Client: How does an antibody grip a surface that mixes positive and negative charges with exposed hydrophobic side chains? That is the problem at this largely beta-strand site on an MBL fold hydrolase from an unclassified Ascovirus.

The target: MTTPIVNNDKYPMREISIDYGVDGNFTIYNLDPNNKVLKFVGVFKGARAEEMVKYNVRQVSSGVYMIWWYECRTSNIVHHVENFNTNTVYSTIFDRVNSIMYATKGNITNKILL

The starting Fv: VH: EVQLVESGPGLVKPSETLSLTCTVSRFSINYDYWTWIRQPPGKGLEWIGGIYVGLMTFYSSWAKSRVTISVDTSKNQFSLKLSSVTAADTAVYYCARKGLGIYNQPSGIDLWGQGTLVTVSS VL: DIQMTQSPSSLSASVGDRVTITCQSIKSDRNLRVGWYQQKPGKAPKLLIYEADKLQSGVPSRFSGSGSGTDFTLTISSLQPEDFATYYCAGDSLATEPLTFGQGTKVEIK

Predicted structure:
């Protein structure tokens, strides 16, 4: 795998919804595909969460994308591996406030192409 | 407590640029969605546009060609410029915050400035 | 931009009456969020209801909101003298962030 200087990959979805079961559920809106701005809205451990972030994306294989961002309000660092062939998401979250790193798996329940 | 105060000239000549600044106290503008709304005398509310600082700026369809919303984070201010004004742009201009809906915070426009009248007249 | 249509444009009611104001979007949008605002003469608007049915802190419980899809309602269960004002609905879409106000409903006390 090369490590290009410029993040030129395009995230393929306008909108996705992810069900993490007991950990929560989220919808991600790709608000500005060119400048790589998204908003997520959902529920995490019973509490509503919504934030707009600048994201990074790389296609790692056909239908499989790595997407990641920093959340200014929560101080979380979030990485997703999103497989649109299997409708699965593997998420890792570094909770900087509590110094906890955890991983979870979700299912894509809705997706809309750009 | 958080306060929003509009400032700028109350009188603007036709064809010139209307320029307003909103000063936000006791709260950083980096964390919410900041917006401009206007109300012509005797008429309803009209959204102009808003900004999520450092990320995106949004405009109503009529505003896209004439409006610029900008930010000065060092002064904790955001600003409105409306070019090529006519008498139809005479209105009370409000700056406001749209909350993000986290915990008990509403996802609506929960903080408003007092408004400032801008009259477009020769 | 979203279009929001309010009805009625004005109404008169007596103290104690149940008052209902409606707001309709032209298109169904599953991402639509609707808020209700009260404005008294010479004052800035005040948020009453957000996300269709959630009561803003400090707002009396006689105010309630309902609706989904294209049709939304603000209800004042027992009108009080201080409720004489103009009421606006506003819609935004989570996907695009535009905001649009309805035309307003003036509530006059008989």
């Amino acid at each position: 795998m090369t490590t290009p200087i410029v993040n030129n990959d395009k995230y393929p979805m306008r909108e996705i919804s992810i069900d993490y079961g007991v950990d929560g559920n989220f919808t991600i809106y790709n608000l500005d595909p060119n400048n790589k701005v998204l908003k997520f809205v959902g529920v995490f451990k019973g509490a509503r969460a919504e934030e707009m972030v600048k994201y990074n994306v790389r296609q790692v294989s056909s239908g499989v994308y790595m997407i990641w961002w920093y959340e200014c309000r929560t101080s979380n660092i979030v990485h997703h591996v999103e497989n649109f062939n299997t409708n699965t998401v593997y998420s890792t979250i570094f909770d900087r406030v509590n110094s906890i790193m955890y991983a979870t798996k979700g299912n894509i329940t809705n997706k809309i192409l750009l | 407590e958080v306060q929003l105060v509009e400032s700028g000239p109350g009188l603007v000549k036709p064809s010139e640029t209307l320029s307003l600044t909103c000063t936000v106290s006791r709260f950083s503008i980096n964390y919410d969605y900041w917006t401009w709304i206007r109300q012509p005398p005797g008429k309803g509310l009209e959204w102009i546009g808003g900004i999520y600082v450092g990320l995106m700026t949004f405009y109503s369809s009529w505003a896209k060609s004439r409006v610029t919303i900008s930010v000065d984070t060092s002064k904790n201010q955001f600003s409105l410029k409306l070019s090529s004004v006519t008498a139809a742009d005479t209105a009370v201009y409000y700056c406001a915050r749209k909350g993000l809906g986290i915990y008990n915070q509403p996802s609506g426009i929960d903080l408003w400035g007092q408004g400032t009248l801008v009259t477009v007249s020769s | 931009d979203i279009q929001m249509t309010q009805s009625p444009s004005s109404l008169s009611a007596s103290v104690g009456d149940r008052v209902t104001i409606t707001c309709q979007s032209i298109k169904s949008d599953r991402n639509l969020r609707v808020g209700w605002y009260q404005q008294k003469p010479g004052k800035a608007p005040k948020l009453l209801i957000y996300e269709a049915d959630k009561l803003q802190s400090g707002v009396p419980s006689r105010f309630s909101g309902s609706g989904s899809g294209t049709d939304f309602t603000l209800t004042i269960s027992s009108l009080q003298p201080e409720d004489f004002a103009t009421y606006y609905c506003a819609g935004d879409s989570l996907a695009t962030e535009p905001l649009t106000f309805g035309q307003g409903t003036k509530v006059e006390i008989k």

Consultant: It has to match the charges while covering the hydrophobic groups. All structures and binding effects here are model predictions, so experiments might show something different. Numbering runs sequentially along each chain. Binder residues are marked heavy or light, and each mutant is compared with the parent, the best design so far.

Client: Heavy Tyr52, in CDR-H2, rests against target Met52. What does Tyr52Arg do?

Consultant: Predicted affinity falls, and no reliable binding pose emerges. A charged side chain is probably a poor substitute for an aromatic ring against methionine.

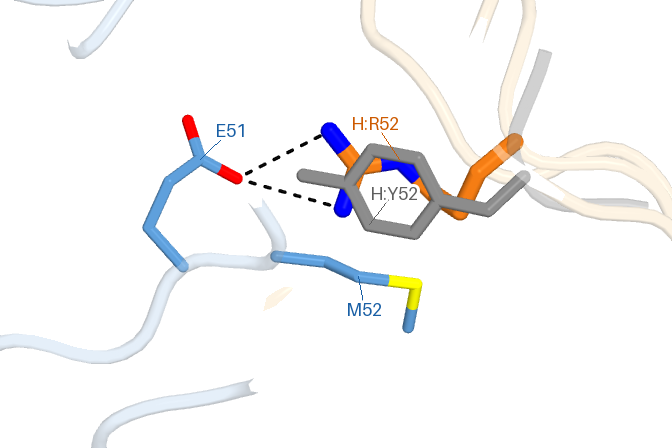
Heavy Tyr52Arg near target Glu51 and Met52, with the old side chain gray, the new one orange and target residues blue. Here and below, any dashes link polar atoms that lie close in one sampled model; the text counts only contacts that most of the models share.

Client: And heavy Tyr52Arg/light Leu94Asp? That CDR-L3 leucine touches target Tyr29, and its backbone hydrogen-bonds to target Lys39.

Consultant: The calculation disfavors the pair and cannot place the binder with confidence. Tyr52Arg does that alone, so the aspartate's own effect is unknown.

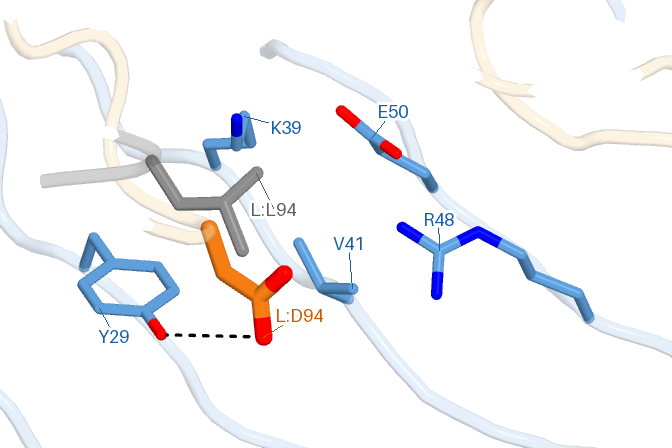
Light Leu94Asp with target Tyr29, Lys39, Val41, Arg48 and Glu50.

Client: What about heavy Leu100Ile in CDR-H3, where the leucine lies against target Arg73?

Consultant: Predicted affinity is about level. Isoleucine meets target Glu50 instead, apparently trading one contact for a comparable one.

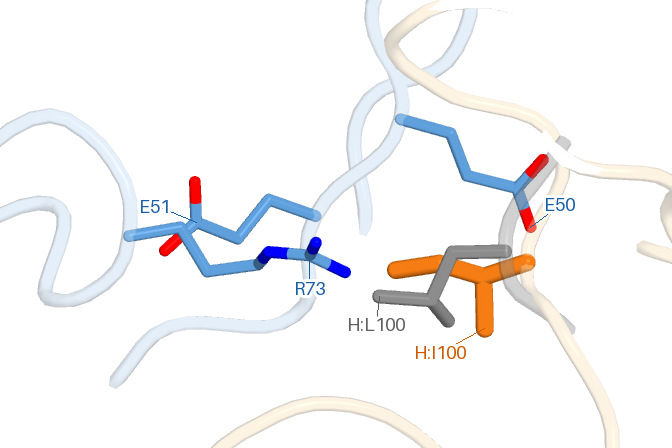
Heavy Leu100Ile with target Glu50, Glu51 and Arg73.

Client: Take heavy Leu100Asn/light Asn31Trp. Besides removing that leucine, it replaces a CDR-L1 asparagine that touches and hydrogen-bonds to target Tyr29.

Consultant: This mutant is disfavored by the calculation, and its pose is uncertain. Either the loss of a hydrophobic side chain or the bulk of tryptophan could be responsible.

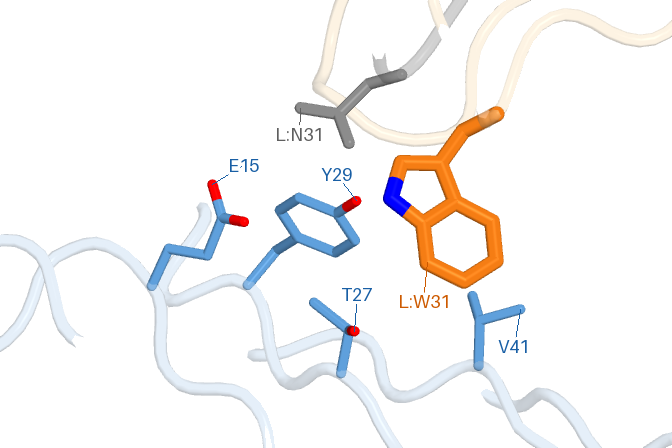
Light Asn31Trp with target Glu15, Thr27, Tyr29 and Val41.

Client: Heavy Tyr103, in CDR-H3, only grazes target Ala47 and Arg48. How does Tyr103Phe fare?

Consultant: The calculation sees little difference. The ring now meets target Arg73, and light Asn31 gains a hydrogen bond to target Glu15, without net benefit. The hydroxyl seems dispensable.

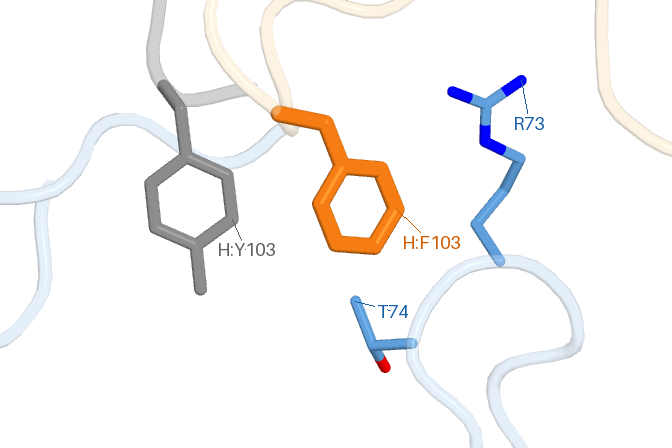
Heavy Tyr103Phe with target Arg73 and Thr74, the old binder laid onto the new pose.

Client: Does heavy Tyr52His change things at the contact with target Met52?

Consultant: Yes, predicted affinity falls, leaving no dependable pose. Histidine is aromatic but smaller and more polar, so it may cover methionine less well.

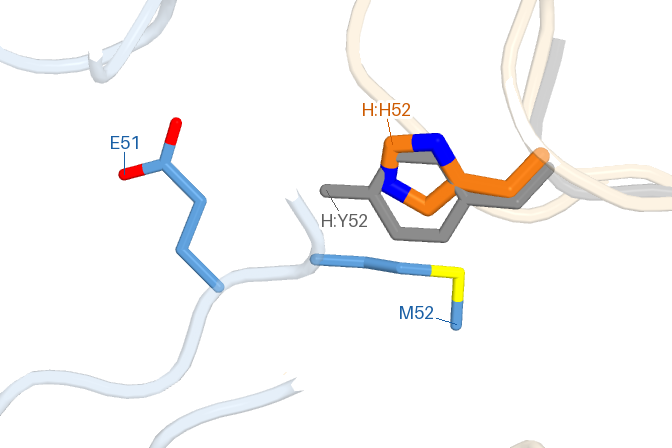
Heavy Tyr52His with target Glu51 and Met52.

Client: Consider heavy Tyr31Asn/light Ser93Asn. The CDR-H1 tyrosine makes a backbone hydrogen bond with target Arg73, while the CDR-L3 serine has no persistent contact.

Consultant: Predicted affinity rises, and this becomes the parent. Heavy Asn31 keeps the backbone bond and also touches target Cys72, perhaps fitting that loop more closely. Light Asn93 stays off the target, but light Glu97 no longer sits near the like charge of target Glu50. Neither edit can be credited alone.

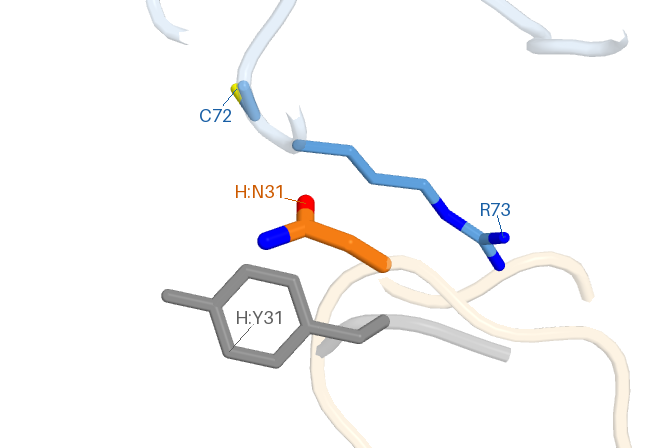
Heavy Tyr31Asn with target Cys72 and Arg73.

Client: In this parent, heavy Tyr103 brushes target Thr74. What does Tyr103Phe do now?

Consultant: It leaves predicted affinity essentially unchanged. Phenylalanine finds no lasting contact, and heavy Asn31 loses target Cys72. Again the hydroxyl appears to matter little.

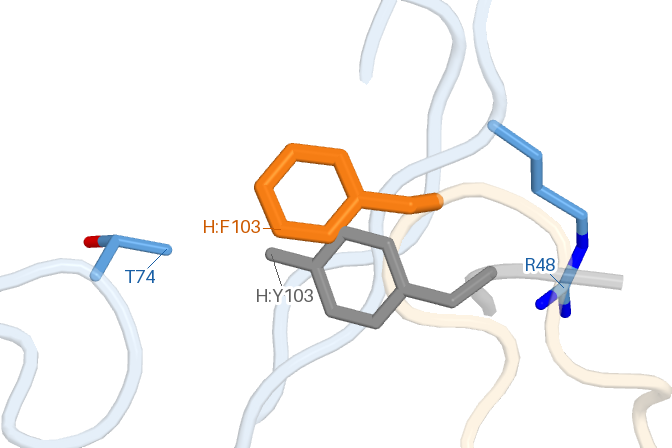
Heavy Tyr103Phe with target Arg48 and Thr74.

Client: And heavy Gly99Ala/Ile102Leu in CDR-H3? The glycine has no regular contact, and the isoleucine meets target Ala49, Glu50 and Arg73.

Consultant: The calculation favors the pair, so both carry forward. Heavy Leu102 touches target Ala49, Arg73 and Thr74, while heavy Ala99 stays clear. Heavy Tyr103 gains a backbone-to-backbone hydrogen bond with target Arg48, heavy Tyr52 bonds to target Glu51, and heavy Tyr33 reaches target Met52. Alanine may stiffen the loop and leucine may seat it better, but their effects are not separated.

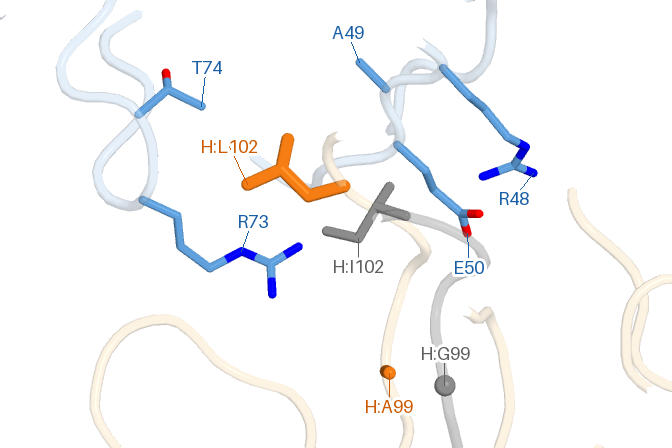
Heavy Gly99Ala/Ile102Leu with target Arg48, Ala49, Glu50, Arg73 and Thr74.

Client: Light Leu94 now lies against target Tyr29 and Lys39, keeping its backbone bond to the lysine. What of Leu94Tyr?

Consultant: Predicted affinity falls. Tyrosine retains that bond and the Tyr29 contact, but leans on target Val41 instead of Lys39. Leucine's shape may suit this spot better than a large, flat ring.

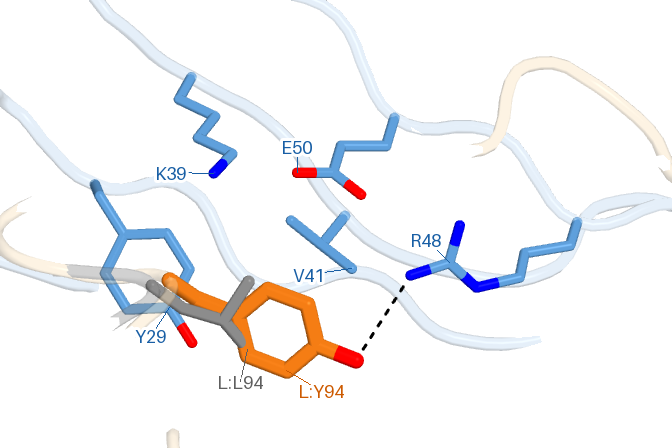
Light Leu94Tyr with target Tyr29, Lys39, Val41, Arg48 and Glu50.

Client: How about light Asn31His/Asp53Ser? The asparagine still touches and bonds to target Tyr29, and the CDR-L2 aspartate has no stable contact.

Consultant: The pair is neither favored nor disfavored. Histidine stays against Tyr29 but hydrogen-bonds to target Glu15, plausibly an even exchange. Serine remains off the target, and light Lys54 comes near the like charge of target Arg48.

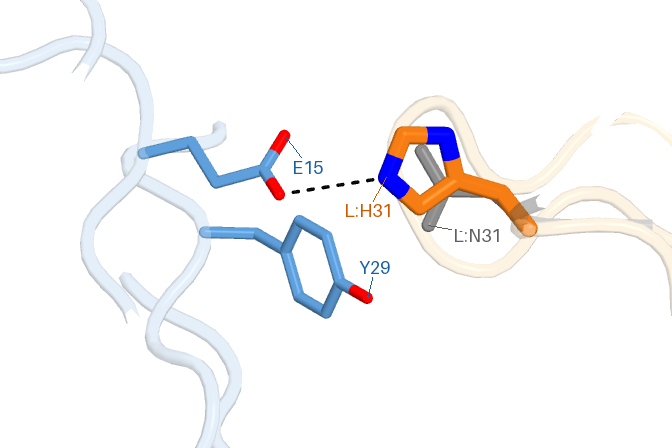
Light Asn31His with target Glu15 and Tyr29.

Client: Heavy Gln105, in CDR-H3, has no consistent partner on the target. What happens with Gln105Asp?

Consultant: Predicted affinity rises, making this the parent. Aspartate forms a salt bridge with target Arg73 and a backbone hydrogen bond with target Arg48, so charge complementarity is the likely reason. The loop also rearranges: heavy Gly101 switches its backbone bond from target Arg48 to Glu50, heavy Asn104 releases Arg48, and heavy Leu100 and Tyr103 meet target Glu51 and Ala47, respectively.

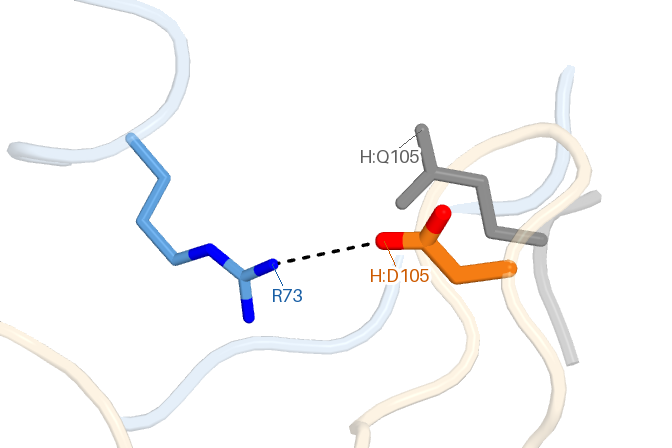
Heavy Gln105Asp with target Arg73.

Client: Take heavy Tyr52Ile/Met56Asn in CDR-H2. The tyrosine contacts target Glu51 and Met52, and the methionine covers target Leu31, Asp32 and Val37.

Consultant: The calculation strongly disfavors this mutant and settles on no trustworthy pose. Removing the ring while making its hydrophobic neighbor polar probably undermines the whole patch, though each edit's share is unknown.

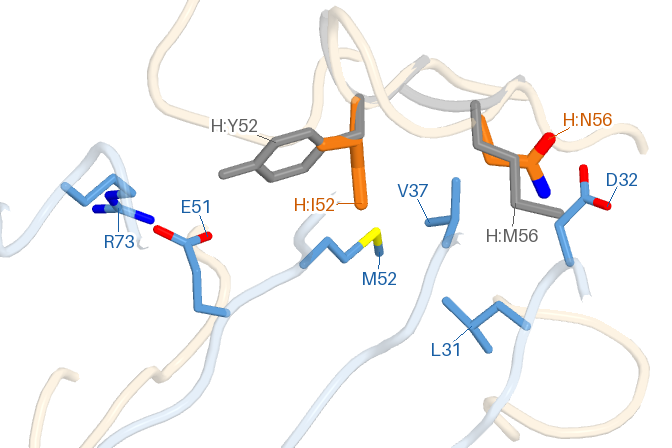
Heavy Tyr52Ile/Met56Asn laid onto the earlier design's pose, with target Leu31, Asp32, Val37, Glu51, Met52 and Arg73.

Client: And light Arg33Asn/Leu94Val? The CDR-L1 arginine forms a salt bridge with target Glu50 but sits near target Lys39, which the leucine contacts along with target Tyr29.

Consultant: Predicted affinity falls. Asparagine only skims target Arg48, while valine touches target Tyr29 and Val41 and loses the Lys39 contact and backbone bond. CDR-H3 contacts shift too. Losing the salt bridge and the hold on Lys39 may outweigh any relief from charge repulsion.

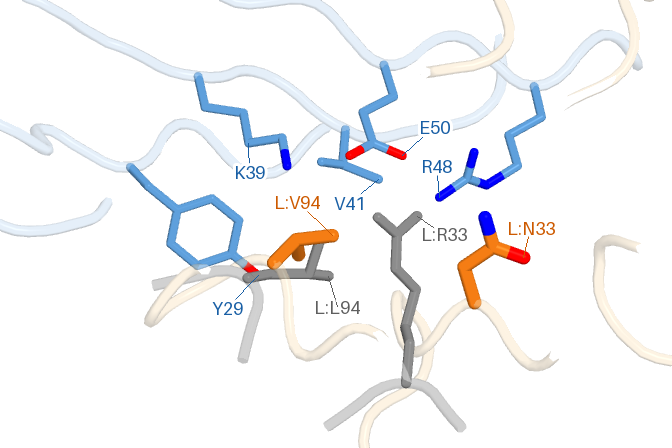
Light Arg33Asn/Leu94Val with target Tyr29, Lys39, Val41, Arg48 and Glu50.

Client: What does light Asp53Ser do alone, given that the aspartate has no steady partner?

Consultant: Predicted affinity hardly moves. Serine also stays clear of the target, and light Lys54 again approaches target Arg48, at no evident cost.

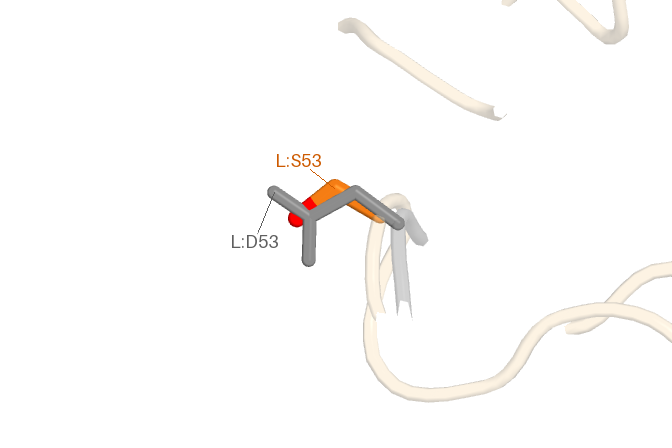
Light Asp53Ser, with no target residue close enough to draw.

Client: Heavy Lys98, in CDR-H3, makes no sustained target contact. How does Lys98Arg compare?

Consultant: Predicted affinity falls sharply. Arginine makes no such contact either, and heavy Gly101 even gains a backbone-to-backbone bond with target Glu50. The contacts do not explain the drop, though the larger group might disturb the loop's base.

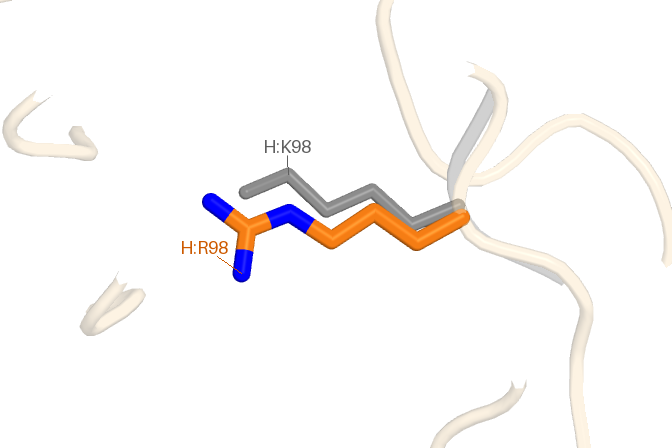
Heavy Lys98Arg, with no target residue close enough to draw.

Client: Light Pro98, in CDR-L3, also stays off the target. What about Pro98Gln?

Consultant: It is favored by the calculation and carries forward. Glutamine gains no lasting contact. Meanwhile heavy Tyr52 loses its bond to target Glu51, heavy Leu102 leaves target Ala49, and light Leu94 keeps only its backbone bond at target Lys39. None of this explains the gain, but removing proline may let the loop relax.

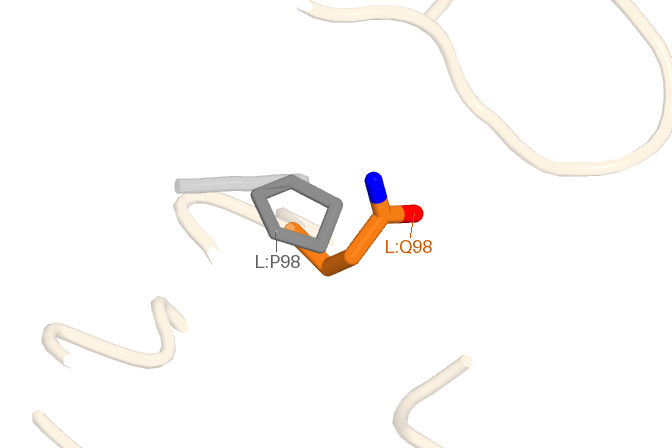
Light Pro98Gln, with no target residue close enough to draw.

Client: Which design comes out best overall?

Consultant: That one, combining heavy Tyr31Asn/Gly99Ala/Ile102Leu/Gln105Asp with light Ser93Asn/Pro98Gln. Its predicted affinity is far above the start's, and its interface is modelled with confidence.

Its sequence: VH: EVQLVESGPGLVKPSETLSLTCTVSRFSINNDYWTWIRQPPGKGLEWIGGIYVGLMTFYSSWAKSRVTISVDTSKNQFSLKLSSVTAADTAVYYCARKALGLYNDPSGIDLWGQGTLVTVSS VL: DIQMTQSPSSLSASVGDRVTITCQSIKSDRNLRVGWYQQKPGKAPKLLIYEADKLQSGVPSRFSGSGSGTDFTLTISSLQPEDFATYYCAGDNLATEQLTFGQGTKVEIK

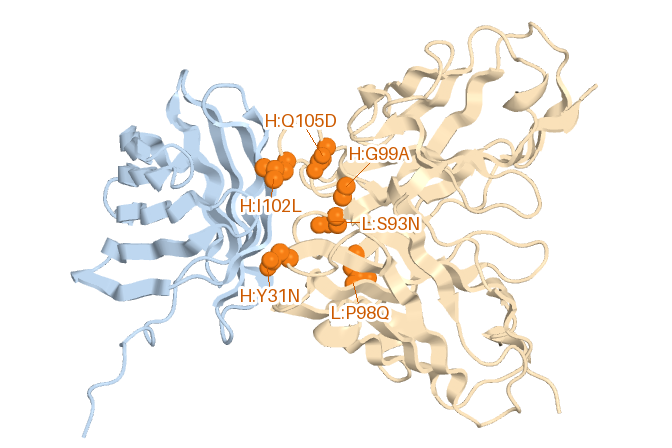
The final complex, with the target pale blue, the binder pale orange and side chains that differ from the start as orange spheres.

Client: So what does this target want from a binder?

Consultant: The predictions favor hydrophobic cover from CDR-H2: heavy Tyr52, Leu55 and Phe58 around target Met52, and heavy Met56 over target Leu31 and Val37. They also favor matched charges. Heavy Asp32 and Asp105 pair with target Arg73, while light Arg30, Arg33, Glu51 and Glu97 pair with target Glu15, Glu50, Arg48 and Lys39, respectively. Most of these residues are not tested alone.

In CDR-H3, the favored arrangement has backbone bonds to target Arg48 and Glu50, leucine or isoleucine at heavy 100, and leucine at heavy 102 against target Arg73 and Thr74. Target Tyr29 is best served by leucine at light 94 and a modest polar residue at light 31. Heavy 103 tolerates phenylalanine, and light 53 serine.

The predictions argue against replacing heavy Tyr52, putting tyrosine at light 94, or swapping heavy Lys98 for arginine. They also counsel care with loop residues that make no steady target contact, since these can move predicted affinity either way.